# An antibody Fv against a HEPN domain protein

The target was a HEPN domain-containing protein from the Microgenomates group, possibly a single domain of it. Its site was a largely helical surface of aromatic, aliphatic and charged side chains.

Target sequence: MTKRQVWQTIALDLKRAANYLHAKRYRQAEFYLDEAKQLYKTASFDDKMRSVEKFISFSGDPEGILLGSSIISGRL

Starting Fv: VH: QVQLQQSGPELVKPGASVKISCKASGYTSTYSYFNWVKQRPGQGLEWIGRILLVVGLTNYSEKFKGKATLTADKSSSTAYMHLSSLTSVDSAVYFCARGPPNDDVPPLLYYWGQGTSVTVSS VL: DILLTQSPAILSVSPGERVSLSCRASQSSDDDLHWYQQRTNGSPRPLIKYTSQLASGIPSRFSGSGSGTDFTLNINSVESEDIADYFCQQHSYGWLTFGAGTKLELK

Folding the sequences together gives this model.
């Protein structure tokens, strides 16, 4: 398991969750948000990721969650 | 064509341990779980836990914490389940199962292995 | 925890009959209930996904319906190959739960 793979998985989880929230499939979204949270608790931060931490959200608007996913993906 | 091939039957004594394998072929996603399910003779299905192949993240049913340990080898697309301190109630068929490669949620168990029989006898 | 109660436990039928199998969840959910068929000495296979969608390769005589806490699997005209155990499955925060099953047998 690499630091990059963990962050790639978090970003994918957030993207999937945002798509499910938009479709009003809340239990499916909750599954991916929970997975992302579990990985986030153990994720290693470097300077790139610390600079964008404030944009990472596991709740709220699907647009905000998707933004976090996109920012993570851009820094990888 | 997706196949989940499990290791062969095990006959063991009480107190022993076993390690069951489940090898996926034709399955291309690394962002999907291997799930493990127990079925005692004539009984229903019990979810044991799952492991996410790409990062090794595990989740266990509370009933199976301390009994089952899940590991995986990403390079060979193989999941393993270690069962410890076996007693007669652990005699069952154990299945591995995976969802579709397209990351469907909730966890839909679409592909199933053939099952591995574990018999614990004195 | 979600509890799934399946009824009846055993259903005896003649070929050609229409049957309905019930699965009741202790908590409401989205359209995320799945049905599996398991023939004697076989592995489970998906039958109905997401409450009402036929899984690949499943004959159209099978259908699913329901919402909230009450879900039904229908077999329009039972064939001998349909003799099997049927399980519903749902999850709560990723924890999978199966019903105890309904055994479908021939009279």
């Amino acid at each position: 398991m690499t630091k990059r793979q963990v962050w790639q998985t978090i970003a994918l989880d957030l993207k999937r969750a945002a798509n499910y929230l938009h479709a009003k499939r809340y239990r499916q979204a909750e599954f991916y948000l929970d997975e992302a949270k579990q990985l986030y608790k153990t994720a290693s931060f470097d300077d790139k990721m610390r600079s964008v931490e404030k944009f990472i959200s596991f709740s709220g608007d699907p647009e905000g969650i998707l933004l976090g996913s996109s920012i993570i993906s851009g820094r990888l | 064509q997706v196949q989940l091939q499990q290791s062969g039957p095990e006959l063991v004594k009480p107190g022993a341990s076993v390690k069951i394998s489940c090898k996926a072929s034709g399955y291309t996603s690394t962002y999907s779980y291997f799930n493990w399910v127990k079925q005692r003779p004539g009984q229903g299905l019990e979810w044991i836990g799952r492991i996410l192949l790409v990062v090794g993240l595990t989740n266990y049913s509370e009933k199976f914490k301390g009994k089952a340990t899940l590991t995986a080898d990403k390079s060979s697309s193989t999941a393993y389940m270690h069962l410890s301190s076996l007693t007669s109630v652990d005699s069952a068929v154990y299945f591995c199962a995976r969802g579709p490669p397209n990351d469907d949620v909730p966890p839909l168990l679409y592909y199933w292995g053939q099952g591995t029989s574990v018999t614990v006898s004195s | 925890d979600i509890l799934l109660t399946q009824s009846p436990a055993i259903l005896s039928v003649s070929p050609g009959e229409r049957v309905s199998l019930s699965c009741r969840a202790s908590q409401s959910s989205d359209d995320d209930l799945h049905w599996y068929q398991q023939r004697t000495n076989g592995s489970p296979r998906p039958l109905i996904k997401y409450t009402s969608q036929l899984a690949s390769g499943i004959p159209s005589r099978f259908s699913g319906s329901g919402s909230g806490t009450d879900f039904t699997l229908n077999i329009n005209s039972v064939e001998s190959e349909d003799i099997a155990d049927y399980f519903c499955q749902q999850h709560s925060y990723g924890w999978l739960t199966f019903g105890a099953g309904t055994k479908l047998e021939l009279k």

All structures and effects described here came from computation, not from experiment. Binder residues carry H: or L: for the heavy or light chain, target residues have no prefix, and numbering is sequential along each chain. Each mutant was compared with the parent sequence, meaning the best design at that point.

## The surface around Phe31 and its flanks

The first mutant, H:Y33K + H:L57F, was predicted to bind far more weakly than the parent sequence. H:Tyr33 had rested against Phe31 and hydrogen-bonded to Glu35, while H:Leu57 lay against Gln38 and Leu39. The mutant could not be placed reliably, so there were no new contacts to interpret.

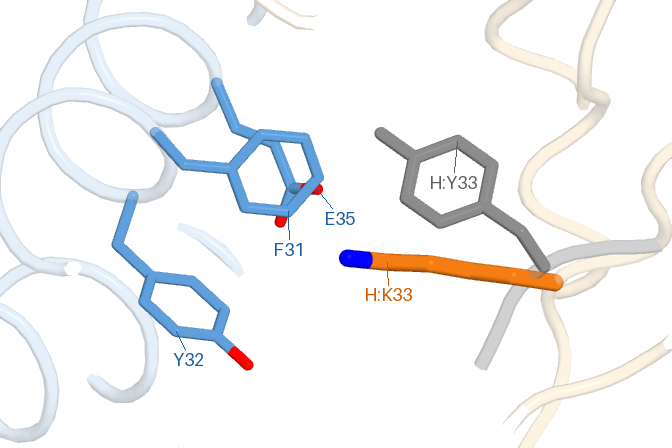
H:Y33K laid onto the parent pose by Phe31, Tyr32 and Glu35, with the old side chain gray, the new one orange and target residues blue. These views use one predicted model apiece and draw its polar contacts as dashes; some don't hold up in repeat predictions, and the text doesn't count them.

After H:Y33H + L:H91L, the binder showed a large gain in predicted affinity and became the parent sequence. H:His33 kept the Phe31 contact and the Glu35 hydrogen bond. L:Leu91 retained a backbone hydrogen bond with Arg27 and added packing against Arg27 and Phe31. Covering the aromatic ring with leucine may have helped, though neither swap was tested alone.

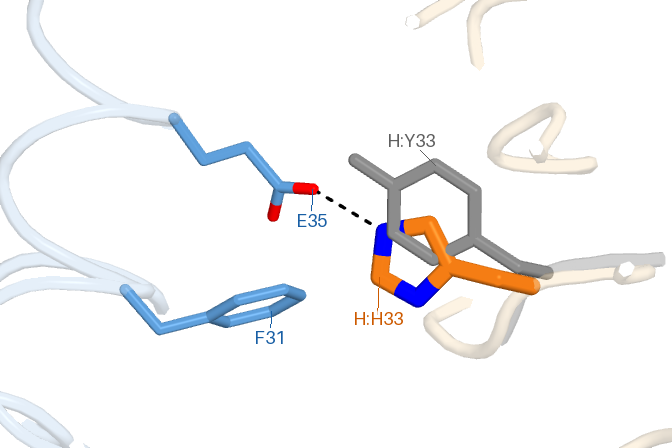
H:Y33H beside Phe31 and Glu35.

H:L52Y + L:S29R was predicted to weaken binding and was dropped. The tyrosine kept the leucine's contact with Glu35 and reached Thr9. L:Arg29 formed a salt bridge with Glu30 but pressed against Arg27, which serine had only grazed. Repulsion between the arginines may have outweighed the additions.

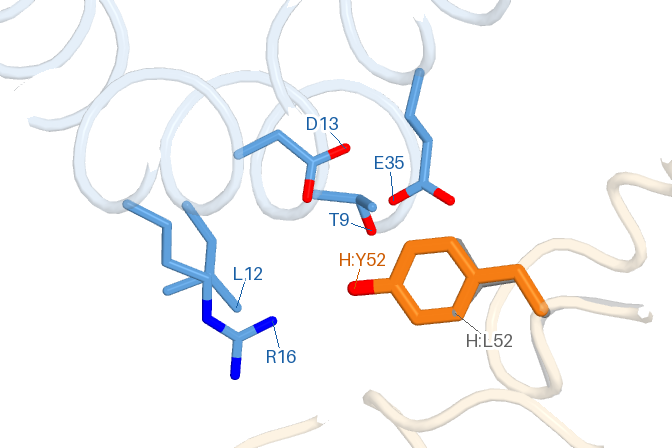
H:L52Y among Thr9, Leu12, Asp13, Arg16 and Glu35.

With H:R50G + H:L57M in place, computed binding fell. Methionine covered Glu35, Gln38 and Leu39 just as leucine had, but glycine gave up the arginine's packing against Phe31, the likelier cost. The hydrogen bond from H:Asn59 to Gln38 also disappeared.

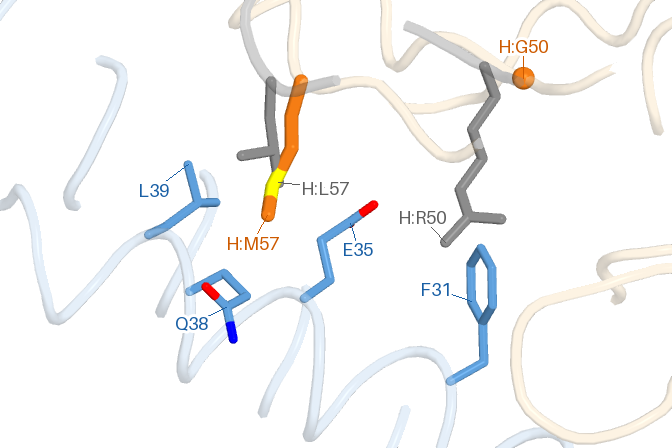
H:R50G + H:L57M with Phe31, Glu35, Gln38 and Leu39.

As modelled, H:V55S + L:D32S plausibly bound much worse. H:Val55 had nestled among Met1, Gln5, Val6 and Leu39, whereas serine reached only Met1. The light-chain position made only glancing contact before and after. A small polar side chain probably suited the valine's largely hydrophobic patch poorly.

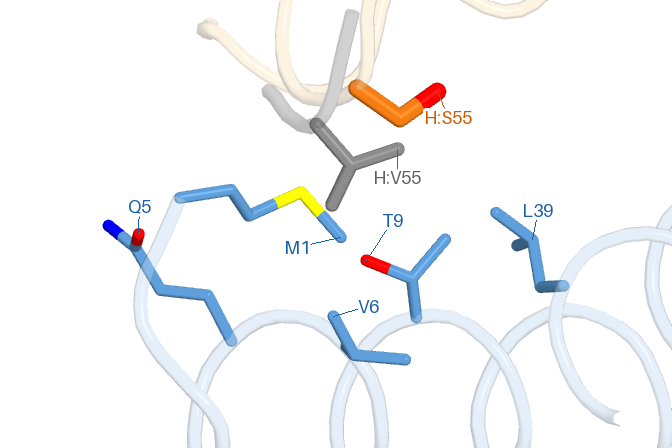
H:V55S near Met1, Gln5, Val6 and Leu39.

For H:R50L + H:D103W, predicted binding was weaker than that of the parent sequence. Leucine still met Phe31, and tryptophan lay against Arg16, which aspartate had scarcely reached. However, H:Pro106 lost its packing against Phe31 and Tyr32, suggesting that CDR-H3 had shifted away from these rings.

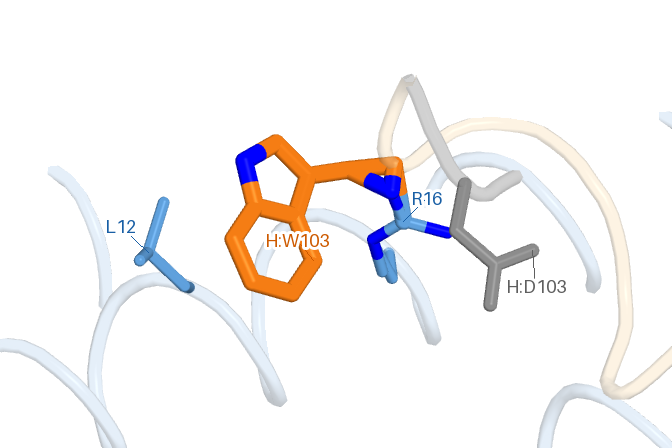
H:D103W by Leu12 and Arg16, with the old binder laid onto the new pose.

H:N59W + L:L91G brought a large loss in predicted affinity. Tryptophan traded the Gln38 hydrogen bond for packing against Glu35, and glycine abandoned the leucine's contacts with Arg27 and Phe31. This fitted the idea that Phe31 needed covering, although either swap could have contributed.

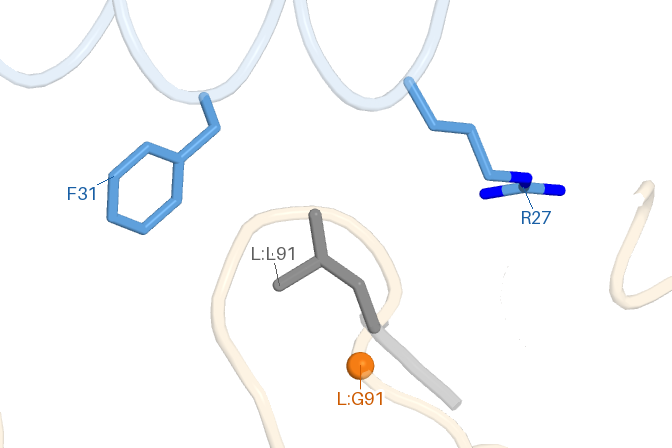
L:L91G beside Arg27 and Phe31.

## CDR-H3 and the neighbouring loops

H:V105D + L:S29I + L:Y93G was predicted to strengthen binding, and all three swaps were carried forward. H:Asp105 lost the valine's backbone hydrogen bond with Tyr20, L:Ile29 settled against Arg27, and L:Gly93 only skimmed Glu30, as tyrosine had. New salt bridges joined L:Asp30 to Arg27 and L:Asp32 to Arg25, so the benefit may have been indirect, through better charge pairing.

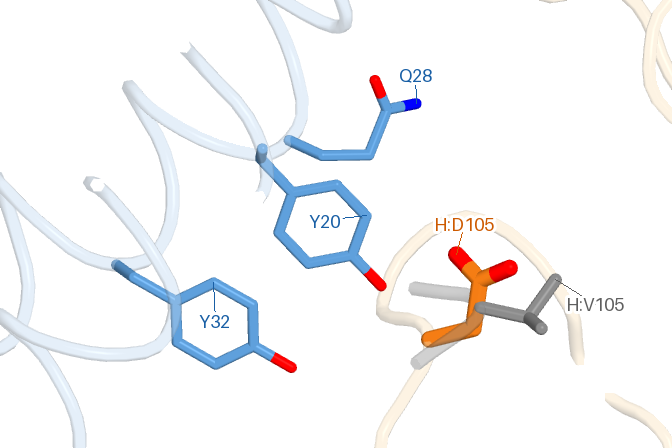
H:V105D near Tyr20, Gln28 and Tyr32.

With H:D104N + H:P107S, computed binding rose, and this mutant became the parent sequence. Asparagine preserved the Arg16 packing and the backbone hydrogen bond with Tyr32, and added a hydrogen bond to Arg16. Serine hydrogen-bonded to Gln28, where proline had simply packed. Near Arg16, hydrogen-bond geometry seemed to matter more than a negative charge.

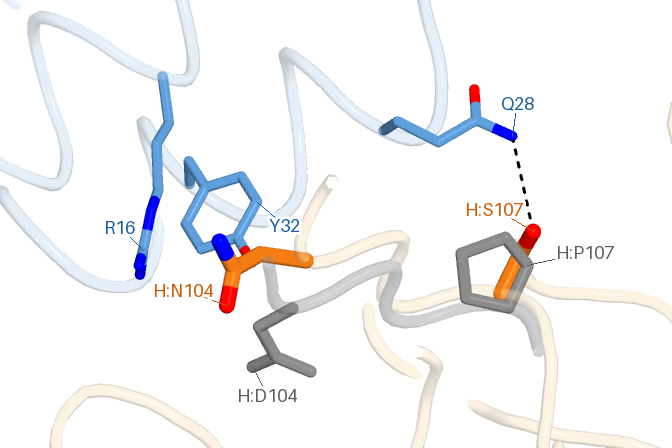
H:D104N + H:P107S with Arg16, Gln28 and Tyr32.

Judging by the prediction, H:H33Y + H:D105F bound worse. The restored tyrosine kept the histidine's contacts and also leaned on Glu35. Phenylalanine packed against Gln28, Phe31 and Tyr32, but lacked the backbone hydrogen bond with Tyr20 that H:Asp105 had by then acquired. Bonds from H:Asp103 to Tyr20 and H:Asn104 to Arg16 also went, and the new contacts apparently did not compensate.

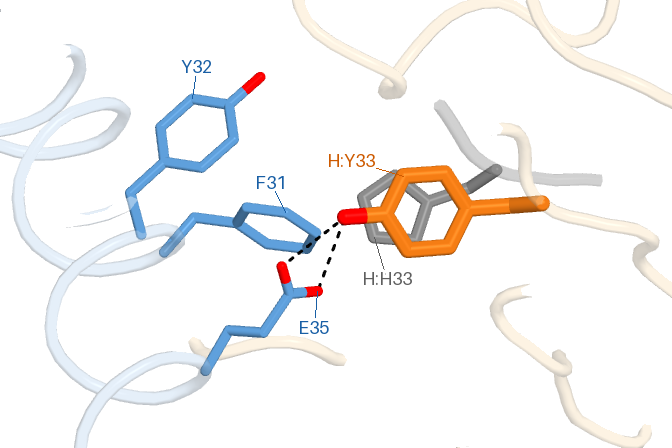
H:H33Y beside Phe31, Tyr32 and Glu35.

## The rim of the interface

The H:Y31H + H:N59V + L:G93N mutant was on par with the parent sequence in predicted binding. Histidine held the tyrosine's contacts with Thr9, Leu12 and Arg16 and added a hydrogen bond to Thr9. Valine forfeited the Gln38 hydrogen bond, while L:Asn93 gained a backbone one with Glu30. These changes may have cancelled, and none was kept.

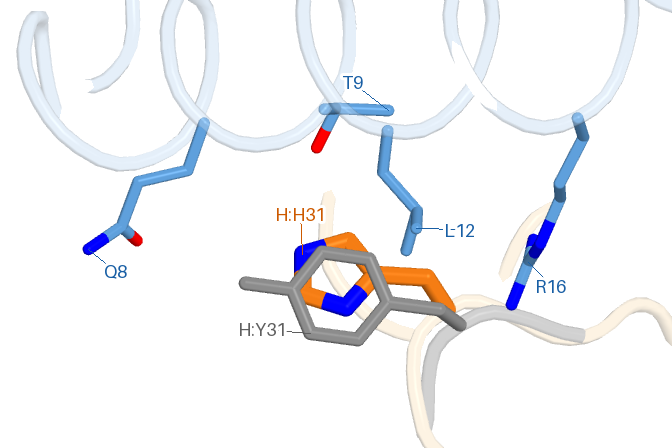
H:Y31H among Gln8, Thr9, Leu12 and Arg16.

After H:R50L + H:L57K + L:Y50R, predicted affinity roughly matched that of the parent sequence, which stayed in place. Leucine maintained the Phe31 contact, suggesting that the arginine's charge was dispensable there. Lysine left Glu35 but still lay along Gln38 and Leu39, hydrogen-bonding to Gln38. L:Arg50 lost the tyrosine's bond to Gln28 and put positive charge beside Arg25, perhaps offset by a new salt bridge between H:Asp105 and Arg25.

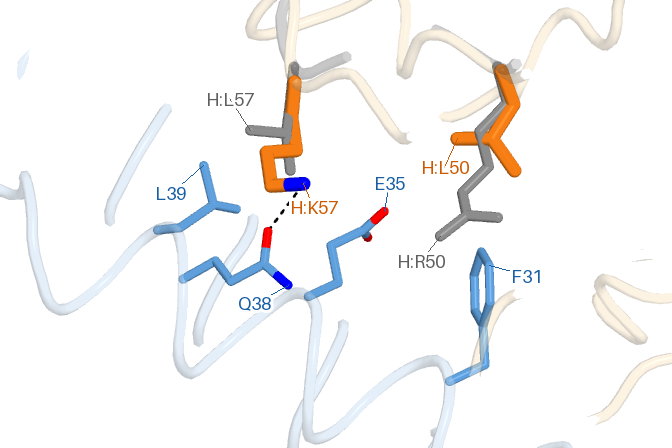
H:R50L + H:L57K with Phe31, Glu35, Gln38 and Leu39.

H:L57F + L:I29L + L:D30S was predicted to leave binding about unchanged and was not retained. Phenylalanine covered the same residues as leucine, and L:Leu29 remained marginal. L:Ser30 gave up the Arg27 salt bridge, while new hydrogen bonds to Gln28 formed elsewhere. Tolerance of H:L57F here pointed to H:Y33K as the first mutant's problem, albeit in a different background.

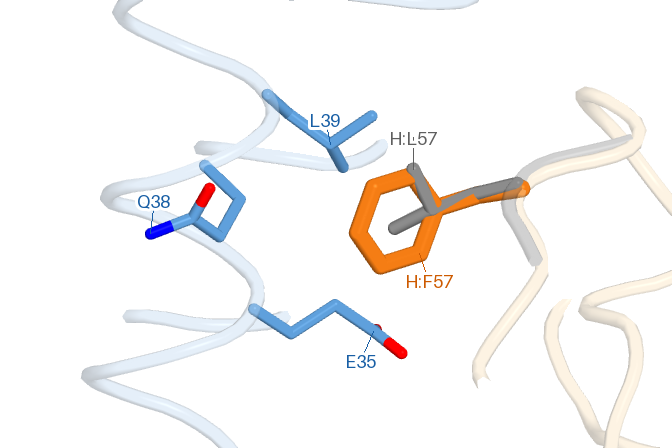
H:L57F beside Glu35, Gln38 and Leu39.

With H:S29P + L:Y50G, computed binding stayed level, and the parent sequence stood. H:Ser29 had only brushed Arg16, so little was at stake there. Glycine removed the tyrosine's Arg25 packing and Gln28 hydrogen bond, but H:Asp105 again paired with Arg25, possibly making up the difference.

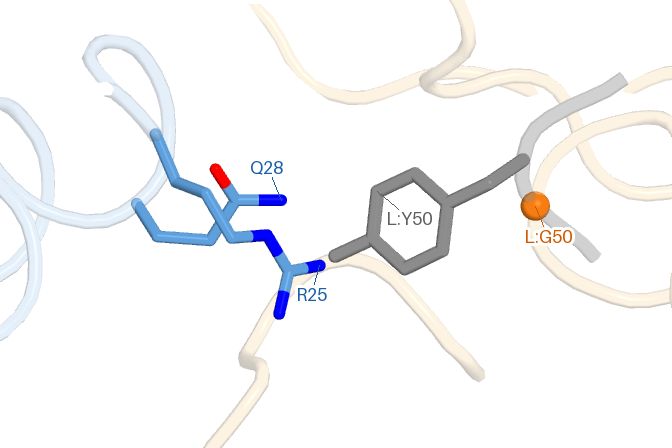
L:Y50G near Arg25 and Gln28.

## Along the helix from Gln28 to Leu39

In the model, H:L57P + L:D30E + L:G94Y plausibly bound worse. Glutamate preserved the Arg27 salt bridge, and tyrosine added packing against Phe31. Proline, however, held only Leu39, letting go of Glu35 and Gln38, and H:Asn59 lost its hydrogen bond. Its short, rigid ring may have fitted this stretch of CDR-H2 poorly.

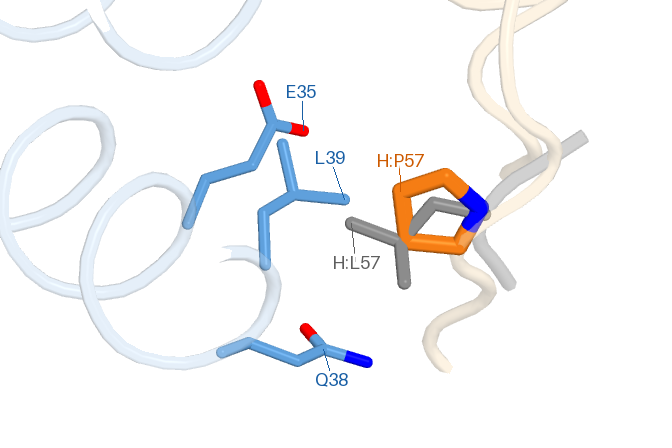
H:L57P beside Glu35, Gln38 and Leu39.

Predicted binding of H:R50S + H:D105R was far weaker than that of the parent sequence. Serine, like glycine earlier, made no lasting contact with Phe31. H:Arg105 kept the backbone bond with Tyr20 and packed against it, but brought positive charge close to Arg25. Both lost packing and repulsion probably contributed.

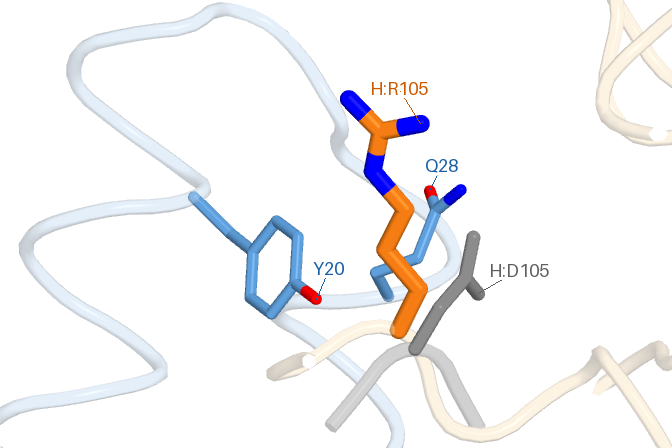
H:D105R near Tyr20 and Gln28.

After H:N104G + H:P106F + L:G93Y, the binder showed a loss in predicted affinity. Glycine made backbone bonds with Tyr20 and Tyr32 but surrendered Arg16. Phenylalanine kept the proline's contacts except Tyr20, and L:Tyr93 found no stable partner. The H:Ser107 bond to Gln28 and the L:Leu91 packing against Phe31 also vanished, as though the altered loop had displaced its neighbours.

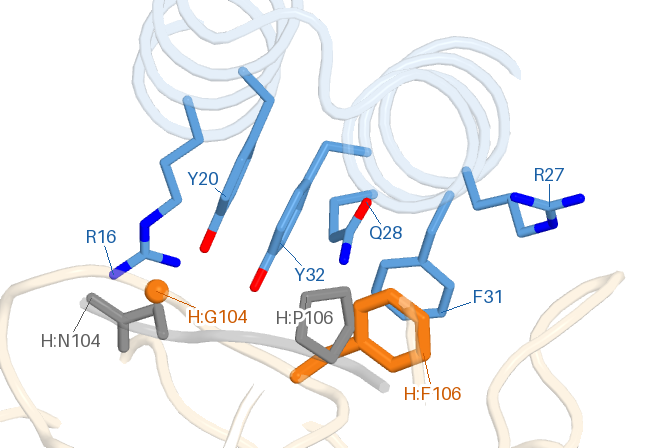
H:N104G + H:P106F among Arg16, Tyr20, Gln28, Phe31 and Tyr32.

With L:D30E + L:G94F, the binder was expected to bind about as well as the parent sequence, and neither swap was kept. Glutamate again paired with Arg27. Phenylalanine spread across Phe31, Asp34, Glu35 and Gln38, where glycine had hardly made contact, but H:Asn104 lost its hydrogen bond to Arg16, which may have cancelled any benefit.

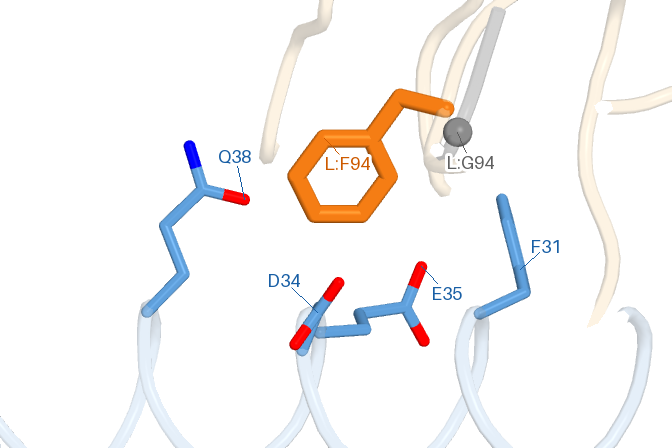
L:G94F with Phe31, Asp34, Glu35 and Gln38.

## The whole interface

The best design combined H:Y33H + H:D104N + H:V105D + H:P107S + L:S29I + L:H91L + L:Y93G. It had a confidently modelled interface and was predicted to bind far better than the starting Fv.

Final sequence: VH: QVQLQQSGPELVKPGASVKISCKASGYTSTYSHFNWVKQRPGQGLEWIGRILLVVGLTNYSEKFKGKATLTADKSSSTAYMHLSSLTSVDSAVYFCARGPPNDNDPSLLYYWGQGTSVTVSS VL: DILLTQSPAILSVSPGERVSLSCRASQSIDDDLHWYQQRTNGSPRPLIKYTSQLASGIPSRFSGSGSGTDFTLNINSVESEDIADYFCQQLSGGWLTFGAGTKLELK

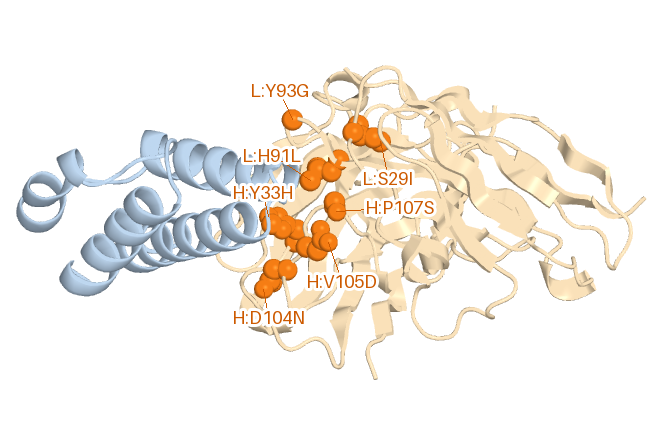
The final complex, with the target pale blue, the binder pale orange and side chains that differ from the start as orange spheres.

The predictions favored a binder that surrounded Phe31, using H:His33, which also hydrogen-bonded to Glu35, the nonpolar L:Leu91 and H:Pro106, and a side chain at H:50 long enough to reach the ring. In CDR-H2, they favored hydrophobic H:Val55 near the target's N-terminus and a residue at H:57 able to span Gln38 and Leu39.

Elsewhere the preference was polar: H:Asn104 and H:Ser107 as hydrogen-bond partners for Arg16 and Gln28, and acidic residues in CDR-L1 and at H:105 facing the region of Arg25 and Arg27. Positions H:31, L:30 and L:50 appeared tolerant.

Since swaps always came in groups, these assignments remained inferences. On balance, the predictions argued against lysine at H:33, very small residues at H:50, H:55 or L:91, proline at H:57, arginine at L:29 or H:105, and bulky aromatics in the tip of CDR-H3.